# Reading a minibinder's interface with an Enterococcus IrrE-like protein

The binder covers a largely helical surface of an IrrE N-terminal-like domain-containing protein from Enterococcus, reaching across to neighboring strands and a loop. Aromatic and aliphatic side chains mingle there with histidines and charged residues.

Target sequence: MYKYEMLMSHFSNLQYKFEKEMPEKQKGLYLDNTVYLNPNQSNAELKSTIAEEIAHHYTSVGDISNYKNPESRKQERRARLVAAEMTVHPSLLIKAYQKGCREYWEVADELGITVEALKKAIDLFKQKYGEGFCFLNYKIIFGSGDSIKVVKIKQ

Starting minibinder, 66 residues: MTPQEAIDYMMDAAPDLAVFIRQTRSAIAGSSDPEVRAFLKFLLSPLESLQEDEEKQDKKGKKKKQ

In silico complex, binder last:
């Protein structure tokens, strides 16, 4: 089973439809409990797209298509952060590091997402937490080029 | 727990992994909201995997914390 299919299986309360007539530059769309997906994407791209549309479901309390509304822009920003947390959760980074992943391309491959999606998620985390943060008894550090470092904190 | 609280909970871990796993399992058991349960179950799987890995590591360094 591909990693994107595992994600859809986990959030099975949503419907998923591949839409071949979707504009070529559009990767996905969430509307009315349905995630529409552009089939012209790699497996890693699909996982990231699906997480973003699931995030729209969970963060949407009104009509997202009204993007000129300040509330809709806040919901879009929240959705991007939720998607990042779902695909690049601190527990997943810790586990990838323990498996020996160091460089972003290794981490992205382990997580089943693109390097671009990983970088986007890390940029969001840097904006929120700075160049590193603690999760459980670990400290995760992002500031060494395109690599991660995880240090176990004893206390 | 609301869906928003479940989202926030994913990033707000207790410092102790075993405690966080127990809290997460308790939250799943106590919630009738399938949206909340989906997020918490999604979080629980990698936490349990991490705990398994730490138990293997602990066999090498038995006393790492008081």

All structures and changes in binding here are computed predictions, not laboratory measurements. Each candidate carries mutations in the binder and is compared with the reference, the best design so far, which is initially the starting design.

## Contacts around the target's loops

Problem: In p.Ala13Ile/p.Lys65Leu, the original loop alanine rests on target Phe135 and Leu136, while the helix 3 lysine has no lasting contact. Does the pair reduce predicted affinity?

Solution: Yes, sharply, and the binder cannot be placed reliably. Isoleucine may fit this loop poorly, but the two mutations are not separated.

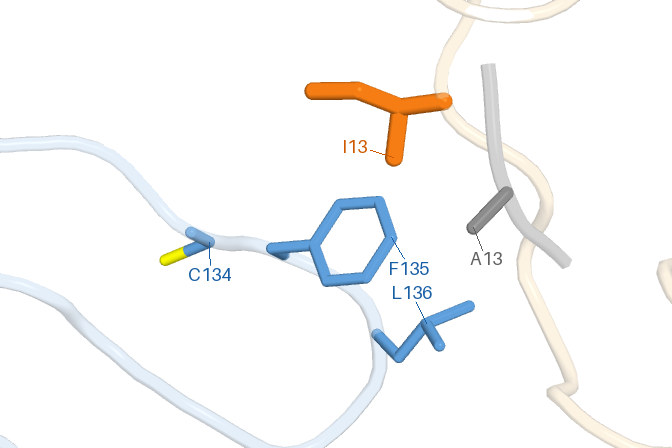
Binder p.Ala13Ile, with the old side chain gray, the new one orange, and target Cys134, Phe135 and Leu136 blue. Here and below, any dashes link polar atoms that lie close in one sampled model; the text counts only contacts that most of the models share.

Problem: The pair p.Leu17Val/p.Leu50Lys replaces leucines in helices 2 and 3 that touch target Leu136 and Ile94, respectively. True or false: it should favor binding.

Solution: False; it is predicted to disfavor binding strongly, and no dependable complex emerges. A charge beside nonpolar target Ile94 is a plausible cause, though shortening binder Leu17 may contribute.

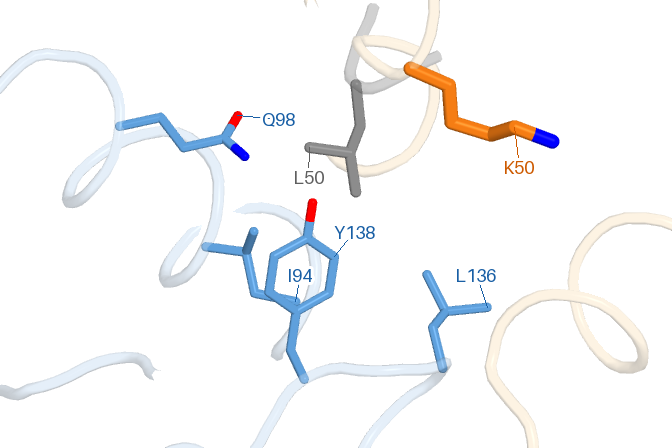
Binder p.Leu50Lys, overlaid on the reference pose, with target Ile94, Gln98, Leu136 and Tyr138.

Problem: Binder Met10, in helix 1, lies against target Glu85, Met86 and His89, and its backbone hydrogen-bonds to that histidine. Binder loop residue Asp16 grazes target Leu136. Does p.Met10Trp/p.Asp16Asn make a better binder?

Solution: No, a much worse one is predicted, with an uncertain placement. The contacts do not reveal which mutation is responsible.

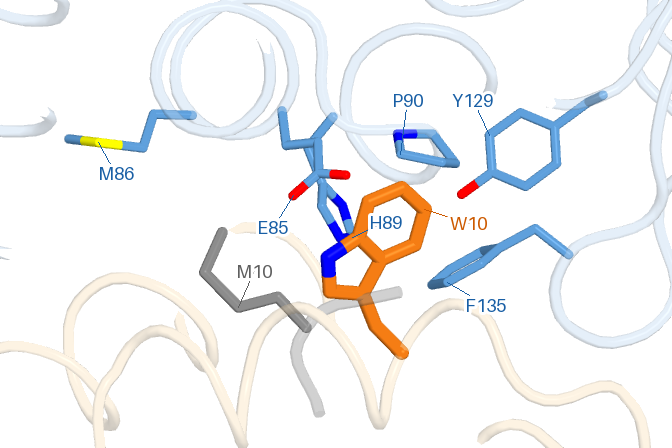
Binder p.Met10Trp, overlaid on the reference pose, with target Glu85, Met86 and His89.

Problem: Could p.Met10Tyr/p.Leu17Phe, replacing that methionine and the leucine on target Leu136, boost binding?

Solution: No, predicted binding falls steeply, with no clear docking position. Phenylalanine may crowd target Leu136, although the tyrosine's share is unknown.

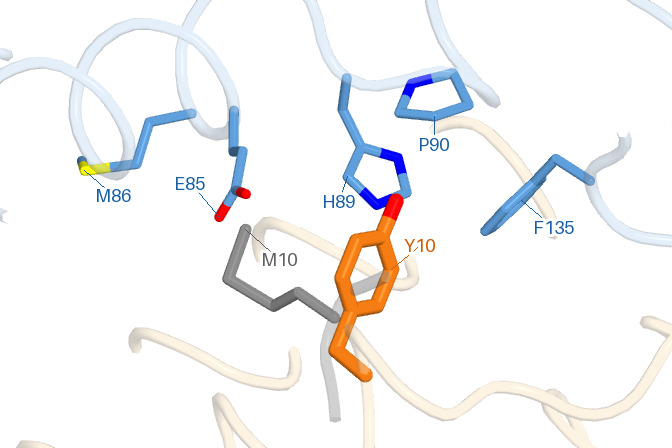
Binder p.Met10Tyr, overlaid on the reference pose, with target Glu85, Met86 and His89.

## The helical face

Problem: In binder helix 3, Phe39 contacts target Tyr58 and Met86, and Pro46 contacts target Leu92. Does p.Phe39Leu/p.Pro46Leu reduce affinity?

Solution: No, it greatly raises predicted affinity, and this candidate becomes the reference. Leu39 meets target Phe11 and Tyr58, while Leu46 covers target His89 and Leu92. Binder Phe20 and Leu47 gain target Phe135, and binder Ser45 hydrogen-bonds to target His10. Binder Met10 loses some packing, and Pro15 loses its backbone bond to target Asn137. Proline lacks the amide hydrogen a helix needs, so replacing it plausibly steadies helix 3, but neither mutation is tested alone.

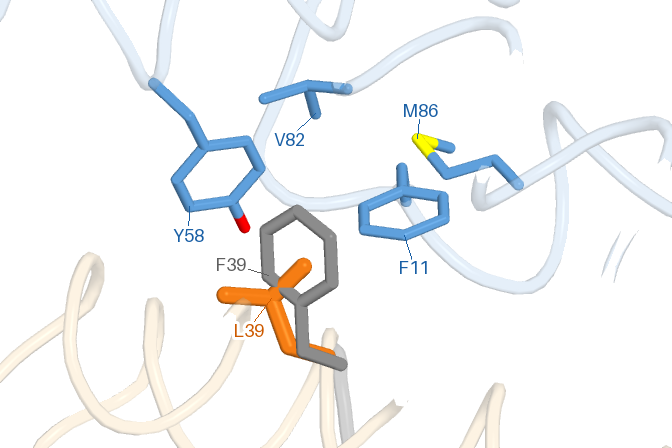
Binder p.Phe39Leu with target Phe11, Tyr58, Val82 and Met86.

Problem: On the same helix, Phe42 nestles among target Leu7, His10, Phe11 and Met86, and Asp53 forms salt bridges with target Lys95 and Lys99. True or false: p.Phe42Pro/p.Asp53Lys should favor binding.

Solution: False; modelled binding is far weaker. The binder shifts position, with Pro42 touching only target His10 and Phe11, and Lys53 brushing target Thr59. Lost aromatic packing, a disturbed helix and charge reversal could all contribute.

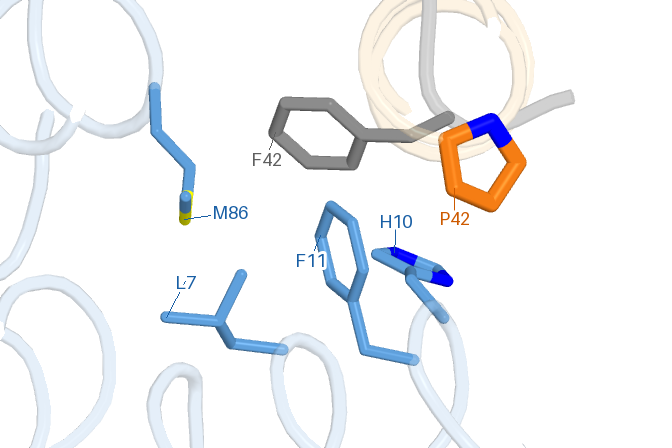
Binder p.Phe42Pro with target Leu7, His10, Phe11 and Met86.

Problem: Binder Met11, in helix 1, reaches target Glu85, Pro90 and Tyr129, while its loop neighbor Asp12 has no stable partner. Does p.Met11Leu/p.Asp12Pro make a better binder?

Solution: No, the prediction is much worse. The binder docks differently, putting Leu11 on target Phe11, Tyr58 and Val82, and Pro12 on that same tyrosine. The original arrangement may need methionine's reach, a less constrained turn, or both.

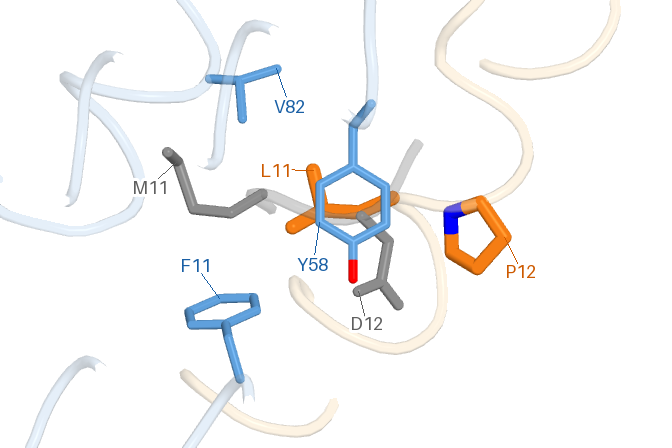
Binder p.Met11Leu/p.Asp12Pro with target Phe11, Tyr58 and Val82, the old binder overlaid on the new pose.

Problem: Binder Ile7, in helix 1, touches target Tyr58 and Val82, and binder Leu39 touches target Phe11 and Tyr58. Could p.Ile7Met/p.Leu39Asp strengthen binding?

Solution: No, binding is expected to weaken greatly, and no trustworthy arrangement is found. Burying a carboxylate between aromatic rings is probably costly, though the methionine may also matter.

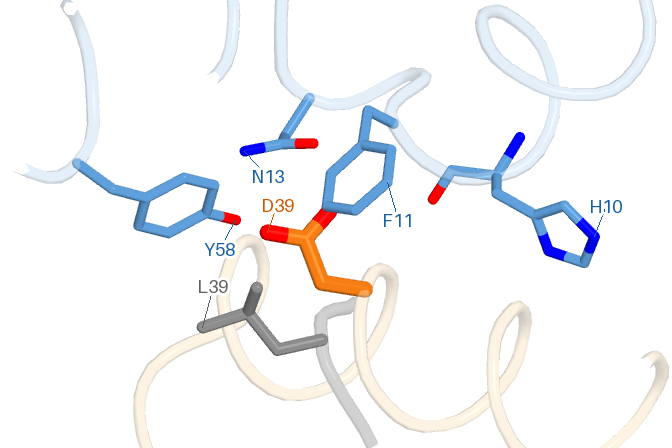
Binder p.Leu39Asp, overlaid on the reference pose, with target Phe11 and Tyr58.

Problem: Binder Ala13 now only skims target Leu136, while binder Phe42 occupies the pocket of target Leu7, His10, Phe11 and Met86. Does p.Ala13Val/p.Phe42Trp reduce affinity?

Solution: No, predicted affinity stays about level, so the reference stands. Val13 makes no steady contact. Trp42 keeps the pocket contacts and hydrogen-bonds to the backbone of target Met86, suggesting that another large aromatic fits.

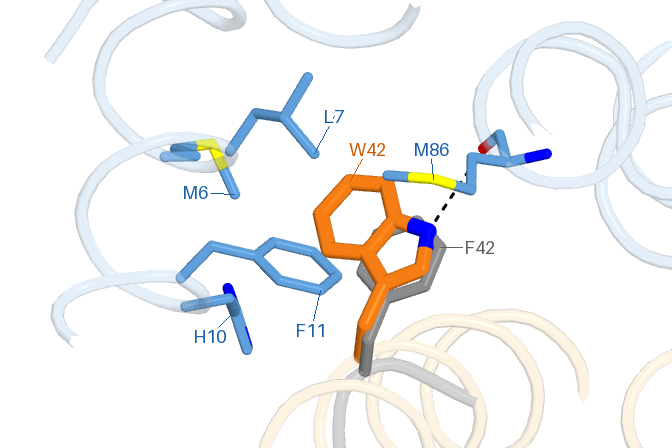
Binder p.Phe42Trp with target Leu7, His10, Phe11 and Met86.

Problem: The pair p.Phe42Val/p.Ser49Lys replaces that pocket's phenylalanine and a helix 3 serine hydrogen-bonded to target Lys95. True or false: it should favor binding.

Solution: False; it heavily disfavors computed binding. Val42 retains target His10 and Phe11 but misses Leu7 and Met86. Binder Lys49 scarcely reaches target Lys95, and binder Asp53 loses its salt bridge to target Lys99. An underfilled pocket and neighboring positive charges are both plausible penalties.

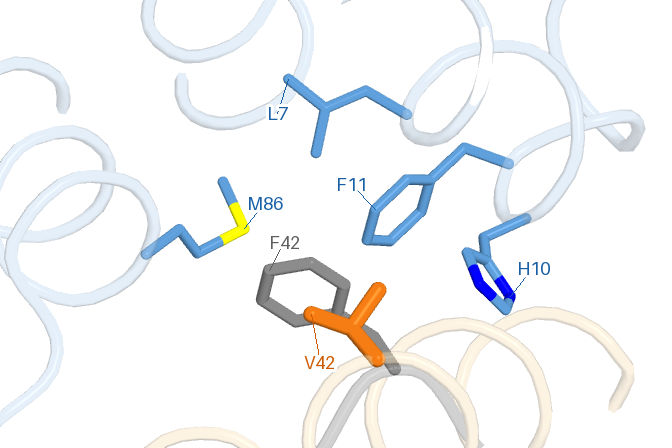
Binder p.Phe42Val with target Leu7, His10, Phe11 and Met86.

Problem: Binder Leu50 sits against target Ser91, Ile94 and Lys95. Does p.Phe42Val/p.Leu50Glu, which also replaces the pocket's phenylalanine, make a better binder?

Solution: No, it is modelled as far worse, without a reliable placement. Both charges at binder position 50 accompany large losses, suggesting a nonpolar preference, although each comes with another mutation.

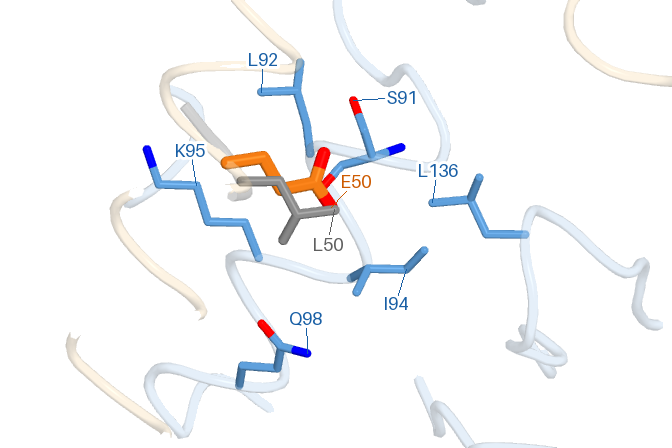
Binder p.Leu50Glu, overlaid on the reference pose, with target Ser91, Ile94 and Lys95.

Problem: Binder Leu46 covers target His89 and Leu92, and Gln57, farther along helix 3, hydrogen-bonds to the backbone of target Gln98. Could p.Leu46Lys/p.Gln57Arg boost binding?

Solution: No, predicted binding drops sharply and the docking is unresolved. Lysine probably suits leucine's packing site poorly, though arginine could share the blame.

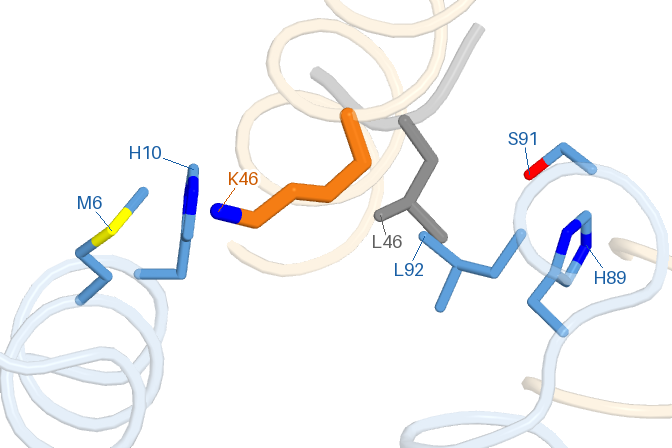
Binder p.Leu46Lys, overlaid on the reference pose, with target His89 and Leu92.

## The binder's first loop and its flanks

Problem: Binder Phe20, in helix 2, leans on target Phe135 and Leu136. Does p.Phe20Val reduce affinity?

Solution: Yes, predicted affinity falls greatly, leaving no convincing complex. This single mutation isolates the position. Valine is probably too short to cover the patch, and it may also support the helix less well.

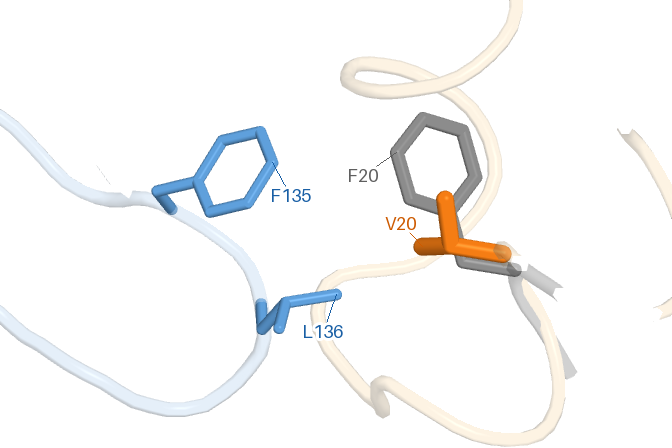
Binder p.Phe20Val, overlaid on the reference pose, with target Phe135 and Leu136.

Problem: Binder loop residue Ala14 lightly touches target Leu136. True or false: p.Ala14Pro should favor binding.

Solution: True; predicted binding improves, and this candidate becomes the reference. Pro14 still only grazes that leucine, but binder Pro15 regains its backbone hydrogen bond to target Asn137, while binder Leu47 leaves target Phe135. Proline may hold the loop in a shape suited to that bond.

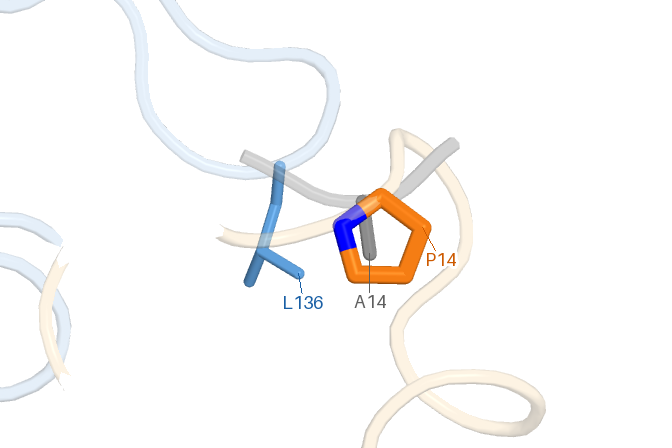
Binder p.Ala14Pro with target Leu136.

Problem: Binder Met10 now offers just its backbone bond to target His89, and binder Leu17 rests on target Leu136. Does p.Met10Trp/p.Leu17Ile make a better binder?

Solution: No, the prediction is essentially unchanged, and the reference stays. Trp10 keeps the bond and adds packing against target Val82, Glu85 and Met86, while Ile17 preserves leucine's contact. Tryptophan can therefore fit, so the earlier loss may reflect p.Asp16Asn or the different background.

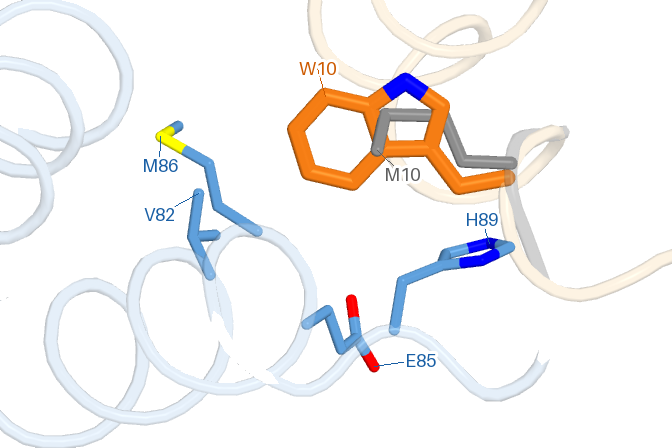
Binder p.Met10Trp with target Val82, Glu85, Met86 and His89.

## Beside the target's N-terminal helix

Problem: In binder helix 3, Ala38 touches target Phe11, and Leu39 touches target Phe11 and Tyr58. Could p.Ala38Leu/p.Leu39Tyr strengthen binding?

Solution: No, binding is expected to stay level, and neither mutation is kept. Leu38 meets target Asn13 instead, while Tyr39 retains both aromatic partners. A ring thus seems acceptable here, hinting that p.Pro46Leu matters more in the earlier paired gain.

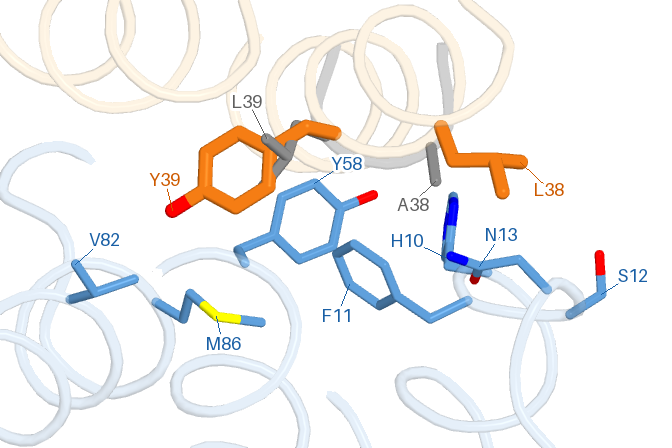
Binder p.Ala38Leu/p.Leu39Tyr with target Phe11, Asn13 and Tyr58.

Problem: Binder Ser45, in helix 3, hydrogen-bonds to target His10. Does p.Ser45Val reduce affinity?

Solution: No, computed affinity is about the same, and the reference holds. Val45 trades the bond for packing against target Met6, so the bond appears replaceable.

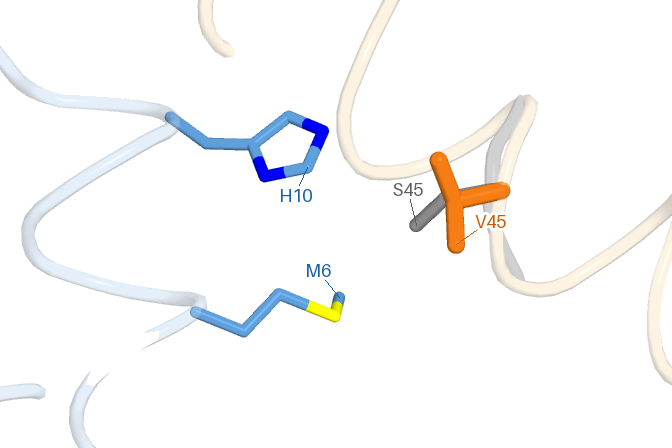
Binder p.Ser45Val with target Met6 and His10.

Problem: True or false: p.Ser45Tyr, replacing the same partner of target His10, should favor binding.

Solution: False; predicted binding is largely unaffected, and serine stays. Tyr45 spreads over target Tyr2, Met6 and His10, but this extra contact brings no evident benefit.

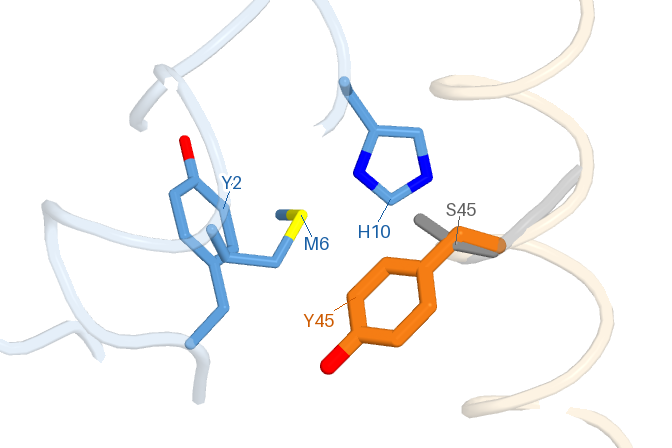
Binder p.Ser45Tyr with target Tyr2, Met6 and His10.

Problem: Does p.Ser45Asp, putting a carboxylate where serine meets target His10, make a better binder?

Solution: No, it is modelled as much the same and is not kept. Asp45 preserves the hydrogen bond and lies against target Met6 and His10. Tolerance of such different side chains suggests a partly exposed position.

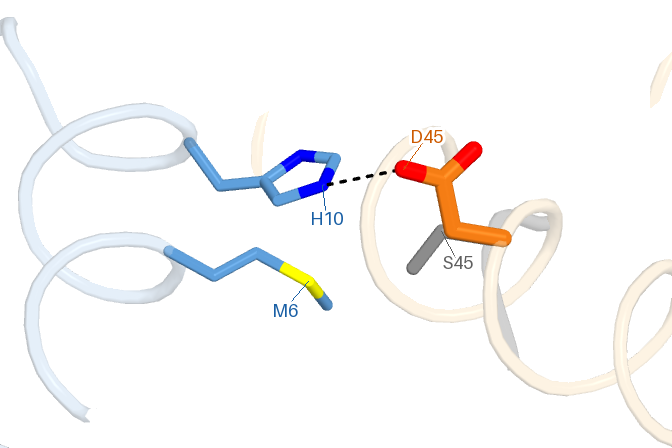
Binder p.Ser45Asp with target Met6 and His10.

## The whole interface

The best design in the series carries p.Ala14Pro/p.Phe39Leu/p.Pro46Leu. It is predicted to bind far better than the start, with a confidently modelled interface.

Final sequence: MTPQEAIDYMMDAPPDLAVFIRQTRSAIAGSSDPEVRALLKFLLSLLESLQEDEEKQDKKGKKKKQ

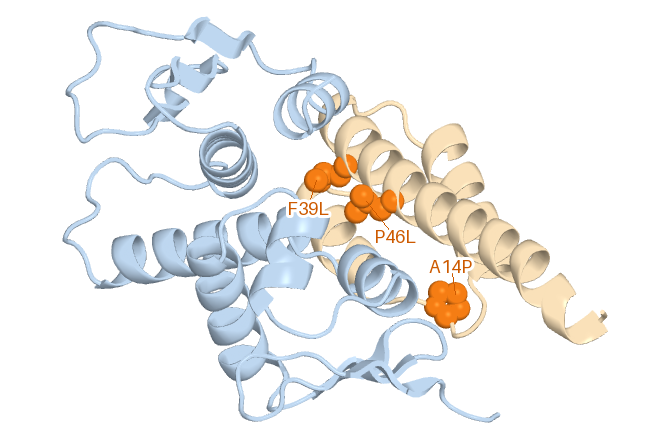
The final complex, with the target pale blue, the binder pale orange and side chains that differ from the start as orange spheres.

The predictions favor a nonpolar stripe along binder helix 3. That means leucine or tyrosine at 39 against target Phe11 and Tyr58, a large aromatic at 42 reaching target Leu7 and Met86, and leucines at 46 and 50 over target Leu92 and Ile94. Polar contacts flank the stripe, including binder Glu35 with target His57 and binder Asp53 with target Lys99, though their individual worth is untested.

Around target Phe135 and Leu136, the predictions favor binder Phe20, leucine or isoleucine at 17, and a loop proline at 14. Binder Met11 and Asp16 are prudent to retain, whereas position 45 accepts varied chemistry without gain.

They argue against valine at binder positions 20 or 42, charges at 39, 46 or 50, and proline within helix 3. Of these warnings, only the one at position 20 rests on a single mutation, and the others are inferred from pairs.